Interviewer: What surface does the binder cover?

Designer: A largely hydrophobic face of beta strands on BcsS, a cellulose biosynthesis protein from Betaproteobacteria. All structures and outcomes here are computed predictions, with no experimental measurement behind them.

Interviewer: The target sequence is: MRRSGQSPTIVALLAAGLVYSFPAFAENLALTGAEVGAAGSRYIYAGTVLRPSGDSPWRMRLWLDETRYRYDKNGATVRAQERGAEAAAGLGGAGDNSWWAAYLGLRYDHAELSPDDRANDSRGGHLRTKLQAESEQGVGNWRANLGAAYVFGADKYWLRGRMMYPLAPYSLLGVELLRHGGPDYTATQLGGVFSLPLGGRSTALVKGGLRHDENRGSGGYAGIELSLPY

The starting minibinder, which meets it with helices 1 and 3, is: DIFFRFLFKFFKGVLKPIKKFVKEEADDGFLSDETYEELDEVLDELEEVLDGDDDEETRERLVELLYELTIVLIKAFIEMLA

In silico complex, binder last:
Amino acid sequence: MRRSGQSPTIVALLAAGLVYSFPAFAENLALTGAEVGAAGSRYIYAGTVLRPSGDSPWRMRLWLDETRYRYDKNGATVRAQERGAEAAAGLGGAGDNSWWAAYLGLRYDHAELSPDDRANDSRGGHLRTKLQAESEQGVGNWRANLGAAYVFGADKYWLRGRMMYPLAPYSLLGVELLRHGGPDYTATQLGGVFSLPLGGRSTALVKGGLRHDENRGSGGYAGIELSLPY
Amino acid sequence: DIFFRFLFKFFKGVLKPIKKFVKEEADDGFLSDETYEELDEVLDELEEVLDGDDDEETRERLVELLYELTIVLIKAFIEMLA
């Protein structure tokens, strides 16, 4: 599937930062990772979740990211580069086999387009409010994880579900389903995920599969996520 | 046991679009021939292991390949993001 639309609607890819954390640890958490996909799709991030103490429900999230993507408009390829920074305050909790966190914050992003496309709602600099939440729960031997984010003003959303099963001590194997987009764009991803210990409670997660963009068709994706308690 | 058999089939299925994507990146010049071949080799080995039965030996091999894949993917992402 391919298409140059006659509509003023444009393809805009998403950037959603996701917090991945192990709720049993009363530590700060450094997060970094990348995802790549078809049509020059690139996403890279670095961030942290700060906890005043292990007993406190309060946390702060700081995040930096960059997204690159391409789309066709009027017979030309537009290359987009978006950079974002976020600061949020949140609450979280944990049980024996579960945890959750939710954040409310501000995101500043700036998108540059080449060639310029004045109809792209992401164009230029924007300061917006962002809600984000994540939860994980054990169900038998499985671990289920749900994440969501929403950026007001841009009306961009991001939803992810994962189901993971023990492959070995501290290693998980599973599947993920993602849906993300905005007013004029949606993408769905279905893939596999693997989680590996890196020592010292740090973990790596490797992911990949099939991505379907509403306006650009299907292609592969791959990613890596690092979670580093400190 | 039956869960891992389903998962092995699922992952083998998703390796196909991943291998295609990786080749397209190499053909487009975003990935060097050396890194592509290294990545393609690990993905081929993963596909073979996923054809096997779920037993302890297979799971141990899968973990080894996953660490190898992580290292090669970092190398690949550095090239693709440059």

What does the substitution L81P do at the end of binder helix 3?

Designer: Predicted binding is sharply reduced. Leu81 rests against target Arg42, and its backbone hydrogen-bonds to target Arg68. Proline only grazes Arg68, and binder Met80 loses its backbone hydrogen bond to Arg42. The rigid ring probably distorts the helix end.

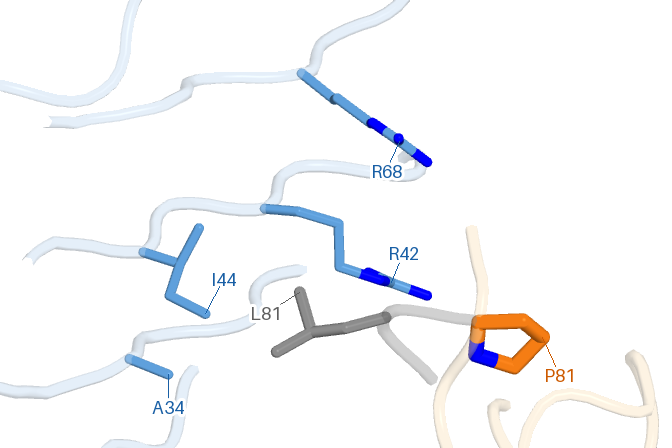
L81P near target Arg42 and Arg68, with the old side chain gray, the new one orange and target residues blue. Here and below, any dashes link polar atoms that lie close in one sampled model; some don't hold up in repeat predictions, and the text doesn't count them.

Interviewer: What about E25W in helix 1, with L66F and T70V in helix 3?

Designer: That design is far less likely to bind, by the model. Tryptophan trades Glu25's salt bridge with target Arg42 for contact with Val36. Phe66 keeps target Phe194 but exchanges Leu196 for Val206, while Val70 shifts from Val206 to Ala204 and Ile224. This design cannot separate their effects.

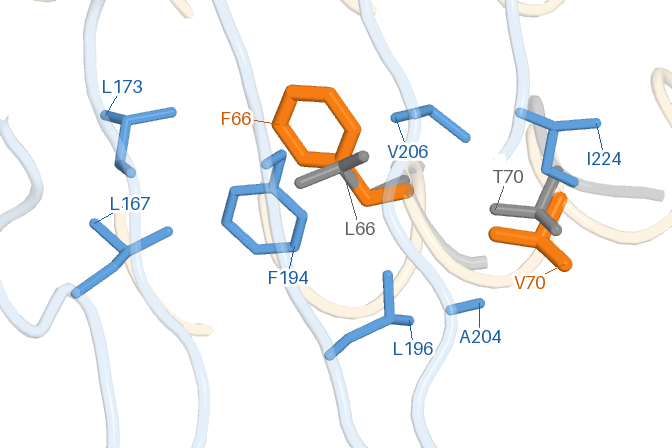
L66F and T70V with target Phe194, Leu196, Ala204, Val206 and Ile224.

Interviewer: And F11I, E25I and R59I together?

Designer: They are predicted to impair binding severely. Binder Phe11 spans target Leu173, Gly174 and Gly192, but isoleucine reaches only Gly192. Ile25 cannot form the salt bridge, while Ile59 keeps Arg59's contact with target Leu167. Lost ring coverage and lost charge pairing may both contribute.

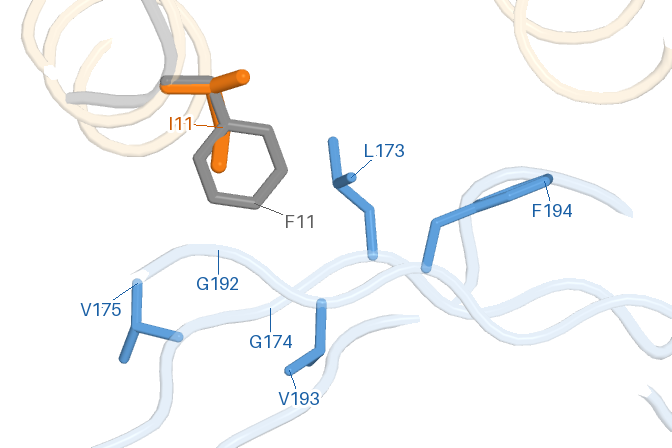
F11I with target Leu173, Gly174 and Gly192.

Interviewer: How does Y67P fare, within helix 3?

Designer: It is computed to be unfavorable. Proline retains Tyr67's contact with target Leu196 but loses its hydrogen bond to the backbone of Pro197. It may also strain the helix, having no backbone NH to donate.

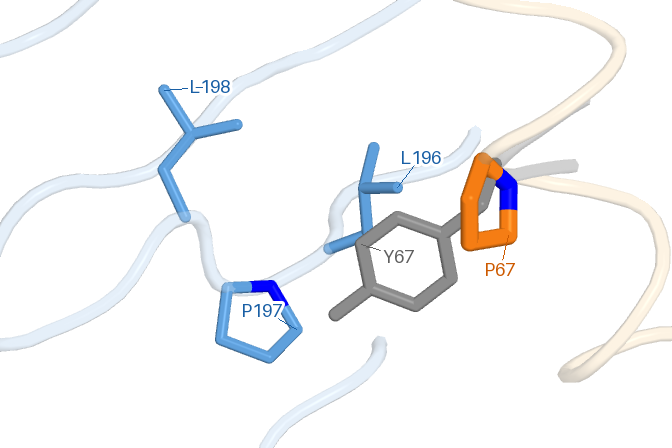
Y67P beside target Leu196 and Pro197.

Interviewer: What happens with I18V in helix 1?

Designer: Predicted binding is improved, making this the best design so far. Both side chains lie over target Gly208 and Gly209, so the contacts don't explain the gain. Glycines leave the strand backbone exposed, and a shorter side chain may fit it more comfortably.

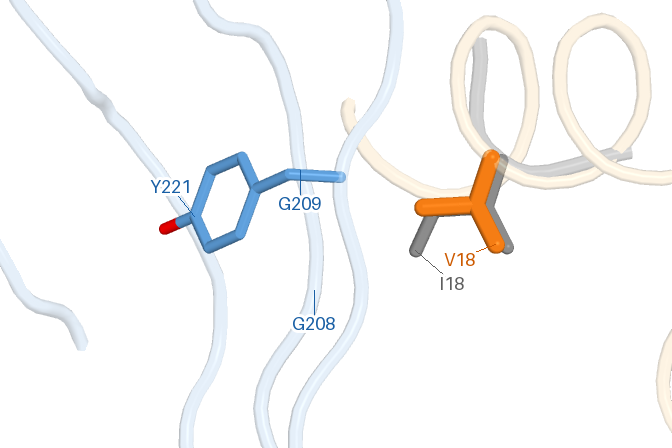
I18V with target Gly208 and Gly209.

Interviewer: Keeping Val18, what do E25Y, T70F and M80E do?

Designer: They are predicted to be very harmful. The model cannot place the binder reliably, so the new contacts are unknown. The substitutions remove Glu25's partnership with target Arg42, enlarge the residue that meets Val206, and put a charge where Met80 touches Val36. Any of these could matter.

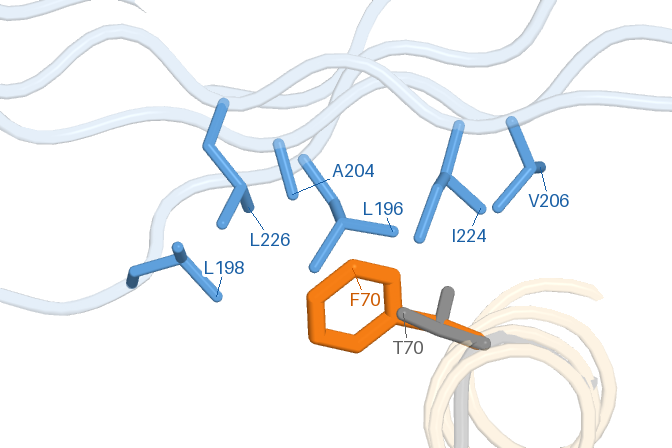
T70F with target residues including Ala204, Val206 and Ile224.

Interviewer: What about F3V, near the start of helix 1?

Designer: The design is more likely to bind, by the model, and Val3 joins Val18 in the best design so far. Valine touches target Trp142 and Tyr165, just as phenylalanine does. A compact hydrophobic group seems sufficient against those rings, though why it does better is unclear.

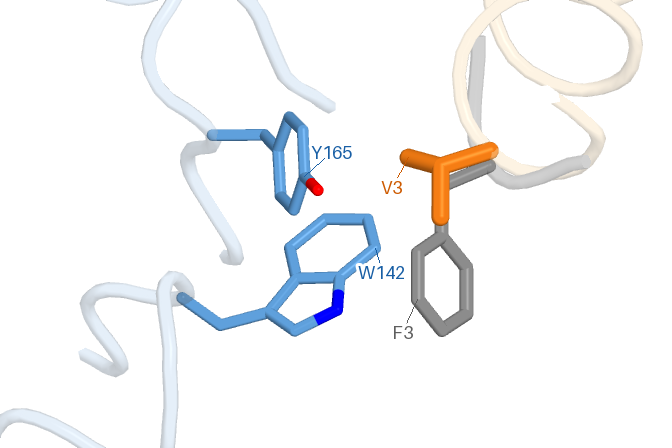
F3V with target Trp142 and Tyr165.

Interviewer: And V63A in helix 3?

Designer: This substitution is predicted to impair binding. Alanine still touches target Leu167, but binder Tyr67 loses its hydrogen bond to target Pro197. Valine's extra bulk may help hold this stretch in position.

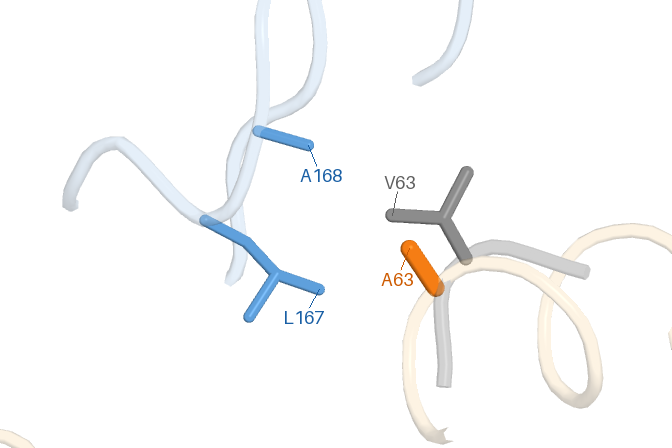
V63A beside target Leu167 and Ala168.

Interviewer: What does E60M do in the same helix?

Designer: Predicted binding is essentially unchanged, and it is not kept. Neither side chain contacts the target consistently, which probably explains why the charge matters so little.

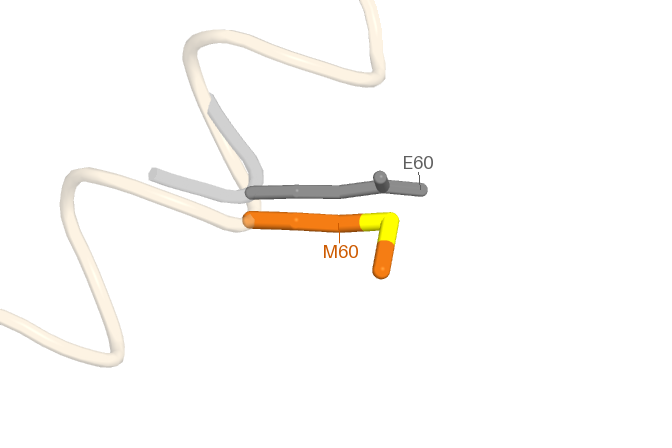
E60M, with no target residue close enough to draw.

Interviewer: And A82L, at the binder's last residue?

Designer: It is predicted to be harmless but brings no clear gain, so alanine stays. Ala82 only brushes target Arg68, and leucine finds no lasting partner for its larger surface.

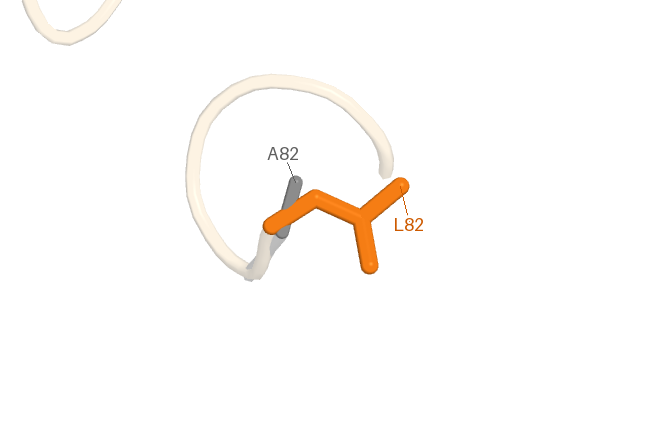
A82L, with no target residue near enough to show.

Interviewer: How about M80R in helix 3?

Designer: It is computed to be strongly unfavorable. Arginine keeps Met80's contact with target Val36 but loses the backbone hydrogen bond to Arg42 and brings a positive charge close to it. Binder Glu25's salt bridge also disappears. Repulsion between the arginines plausibly disrupts this corner.

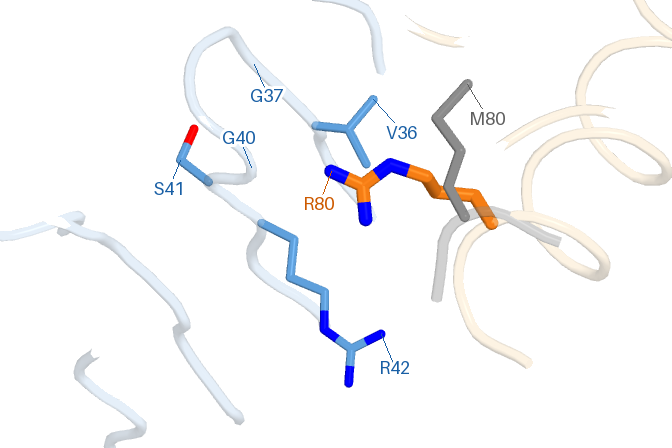
M80R with target Val36 and Arg42.

Interviewer: What comes of D28E in helix 1?

Designer: Predicted binding stays about the same, so the best design so far stands. Asp28 has no regular partner, while the longer glutamate forms a salt bridge with target Arg70. Its benefit may be offset by the cost of shedding water and fixing flexible side chains in place.

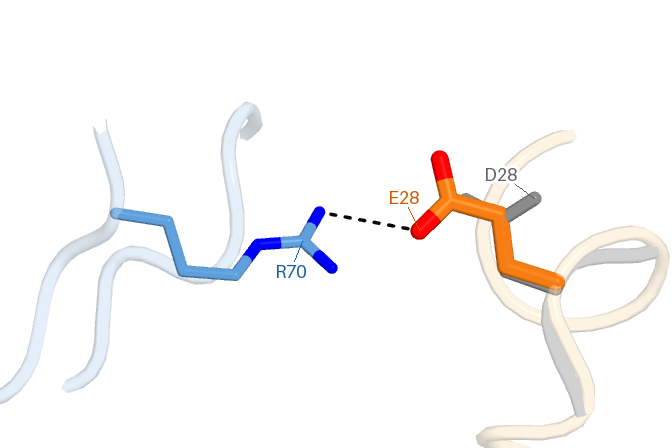
D28E with target Arg70.

Interviewer: And E25W by itself?

Designer: Predicted binding is greatly reduced. Tryptophan again meets target Val36 in place of the Arg42 salt bridge, and binder Leu81 loses its contact with Arg42. So this substitution is damaging without L66F and T70V, which suggests that hydrophobic contact cannot replace the charge pair.

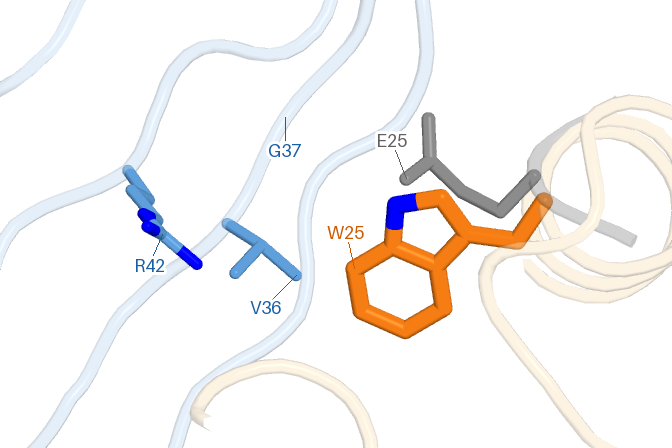
E25W with target Val36, Gly37 and Arg42.

Interviewer: What about E25R, L62I and Y67E?

Designer: By the model, this design is much less likely to bind. Arg25 cannot pair with target Arg42 and only skims Gly40. Ile62 keeps little of leucine's contact with target Leu167, and Glu67 touches Leu196 without tyrosine's hydrogen bond to Pro197. The backbone bonds from binder Met80 to Arg42 and Leu81 to Arg68 also go, although Leu81 gains one to Arg42. No single substitution can be blamed.

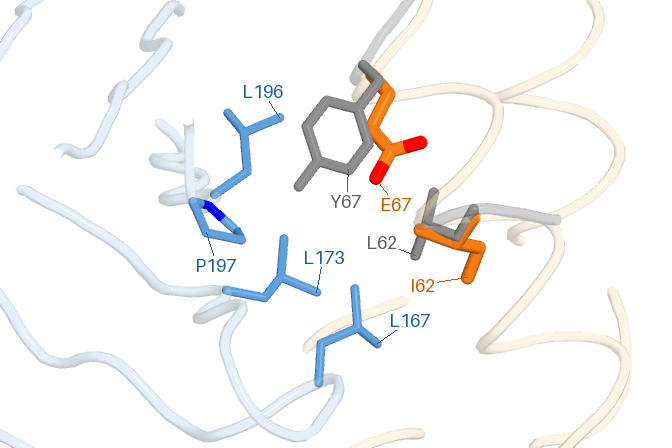
Y67E and L62I with target Leu167, Leu196 and Pro197.

Interviewer: And P17I and D28E in helix 1, with F77I in helix 3?

Designer: Together they are predicted to be helpful, and all are kept. Ile17 retains proline's contact with target Leu210 but not Gly209, and Glu28 only brushes target Arg70. Ile77 keeps target Val36, Gly223 and Ile224, giving up Ala34 and Ala222, while binder Phe21 gains target Tyr221. Removing proline might steady helix 1, or the smaller Ile77 might let the binder settle better. D28E alone makes little difference, but the credit here cannot be assigned.

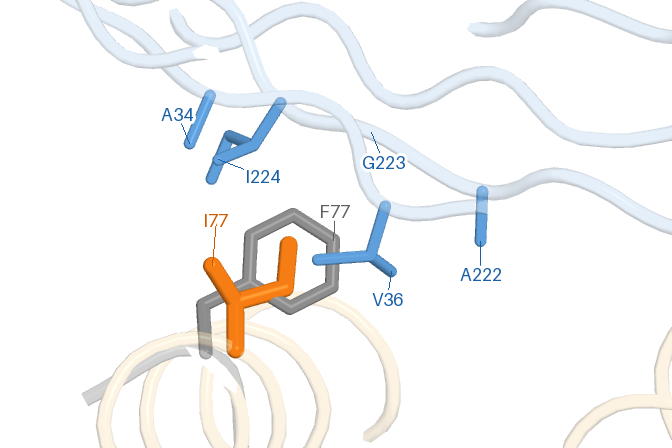
F77I with target Ala34, Val36, Ala222, Gly223 and Ile224.

Interviewer: Which design is best overall?

Designer: That one, carrying F3V, P17I, I18V, D28E and F77I. It is far more likely to bind than the starting design, by the model, and its predicted interface is confident.

Its sequence is: DIVFRFLFKFFKGVLKIVKKFVKEEADEGFLSDETYEELDEVLDELEEVLDGDDDEETRERLVELLYELTIVLIKAIIEMLA

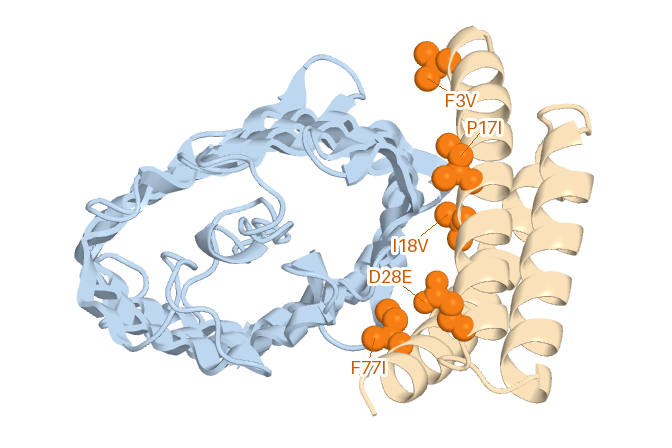
The final complex, with the target pale blue, the binder pale orange and side chains that differ from the start as orange spheres.

Interviewer: What does this target want from a binder?

Designer: The predictions favor broad hydrophobic coverage of the strands. On binder helix 1, Phe10, Phe11 and Phe21 lay rings over glycine-rich stretches, while compact valines suit positions 3 and 18. On helix 3, Leu62 and Val63 meet target Leu167, Leu66 covers Phe194 and Leu196, and Thr70 meets Val206. Isoleucines at binder positions 17 and 77 work as part of a combination.

They also favor particular polar contacts: binder Glu25 paired with target Arg42, Tyr67 bonded to the Pro197 backbone, and the backbones of Met80 and Leu81 bonded to Arg42 and Arg68. Every design that replaces Glu25 has much lower predicted binding, though only tryptophan is tried alone. Avoid positive charge beside target Arg42, proline at binder positions 67 and 81, and trimming Val63 to alanine, and expect little from hydrophobic side chains that do not reach the target.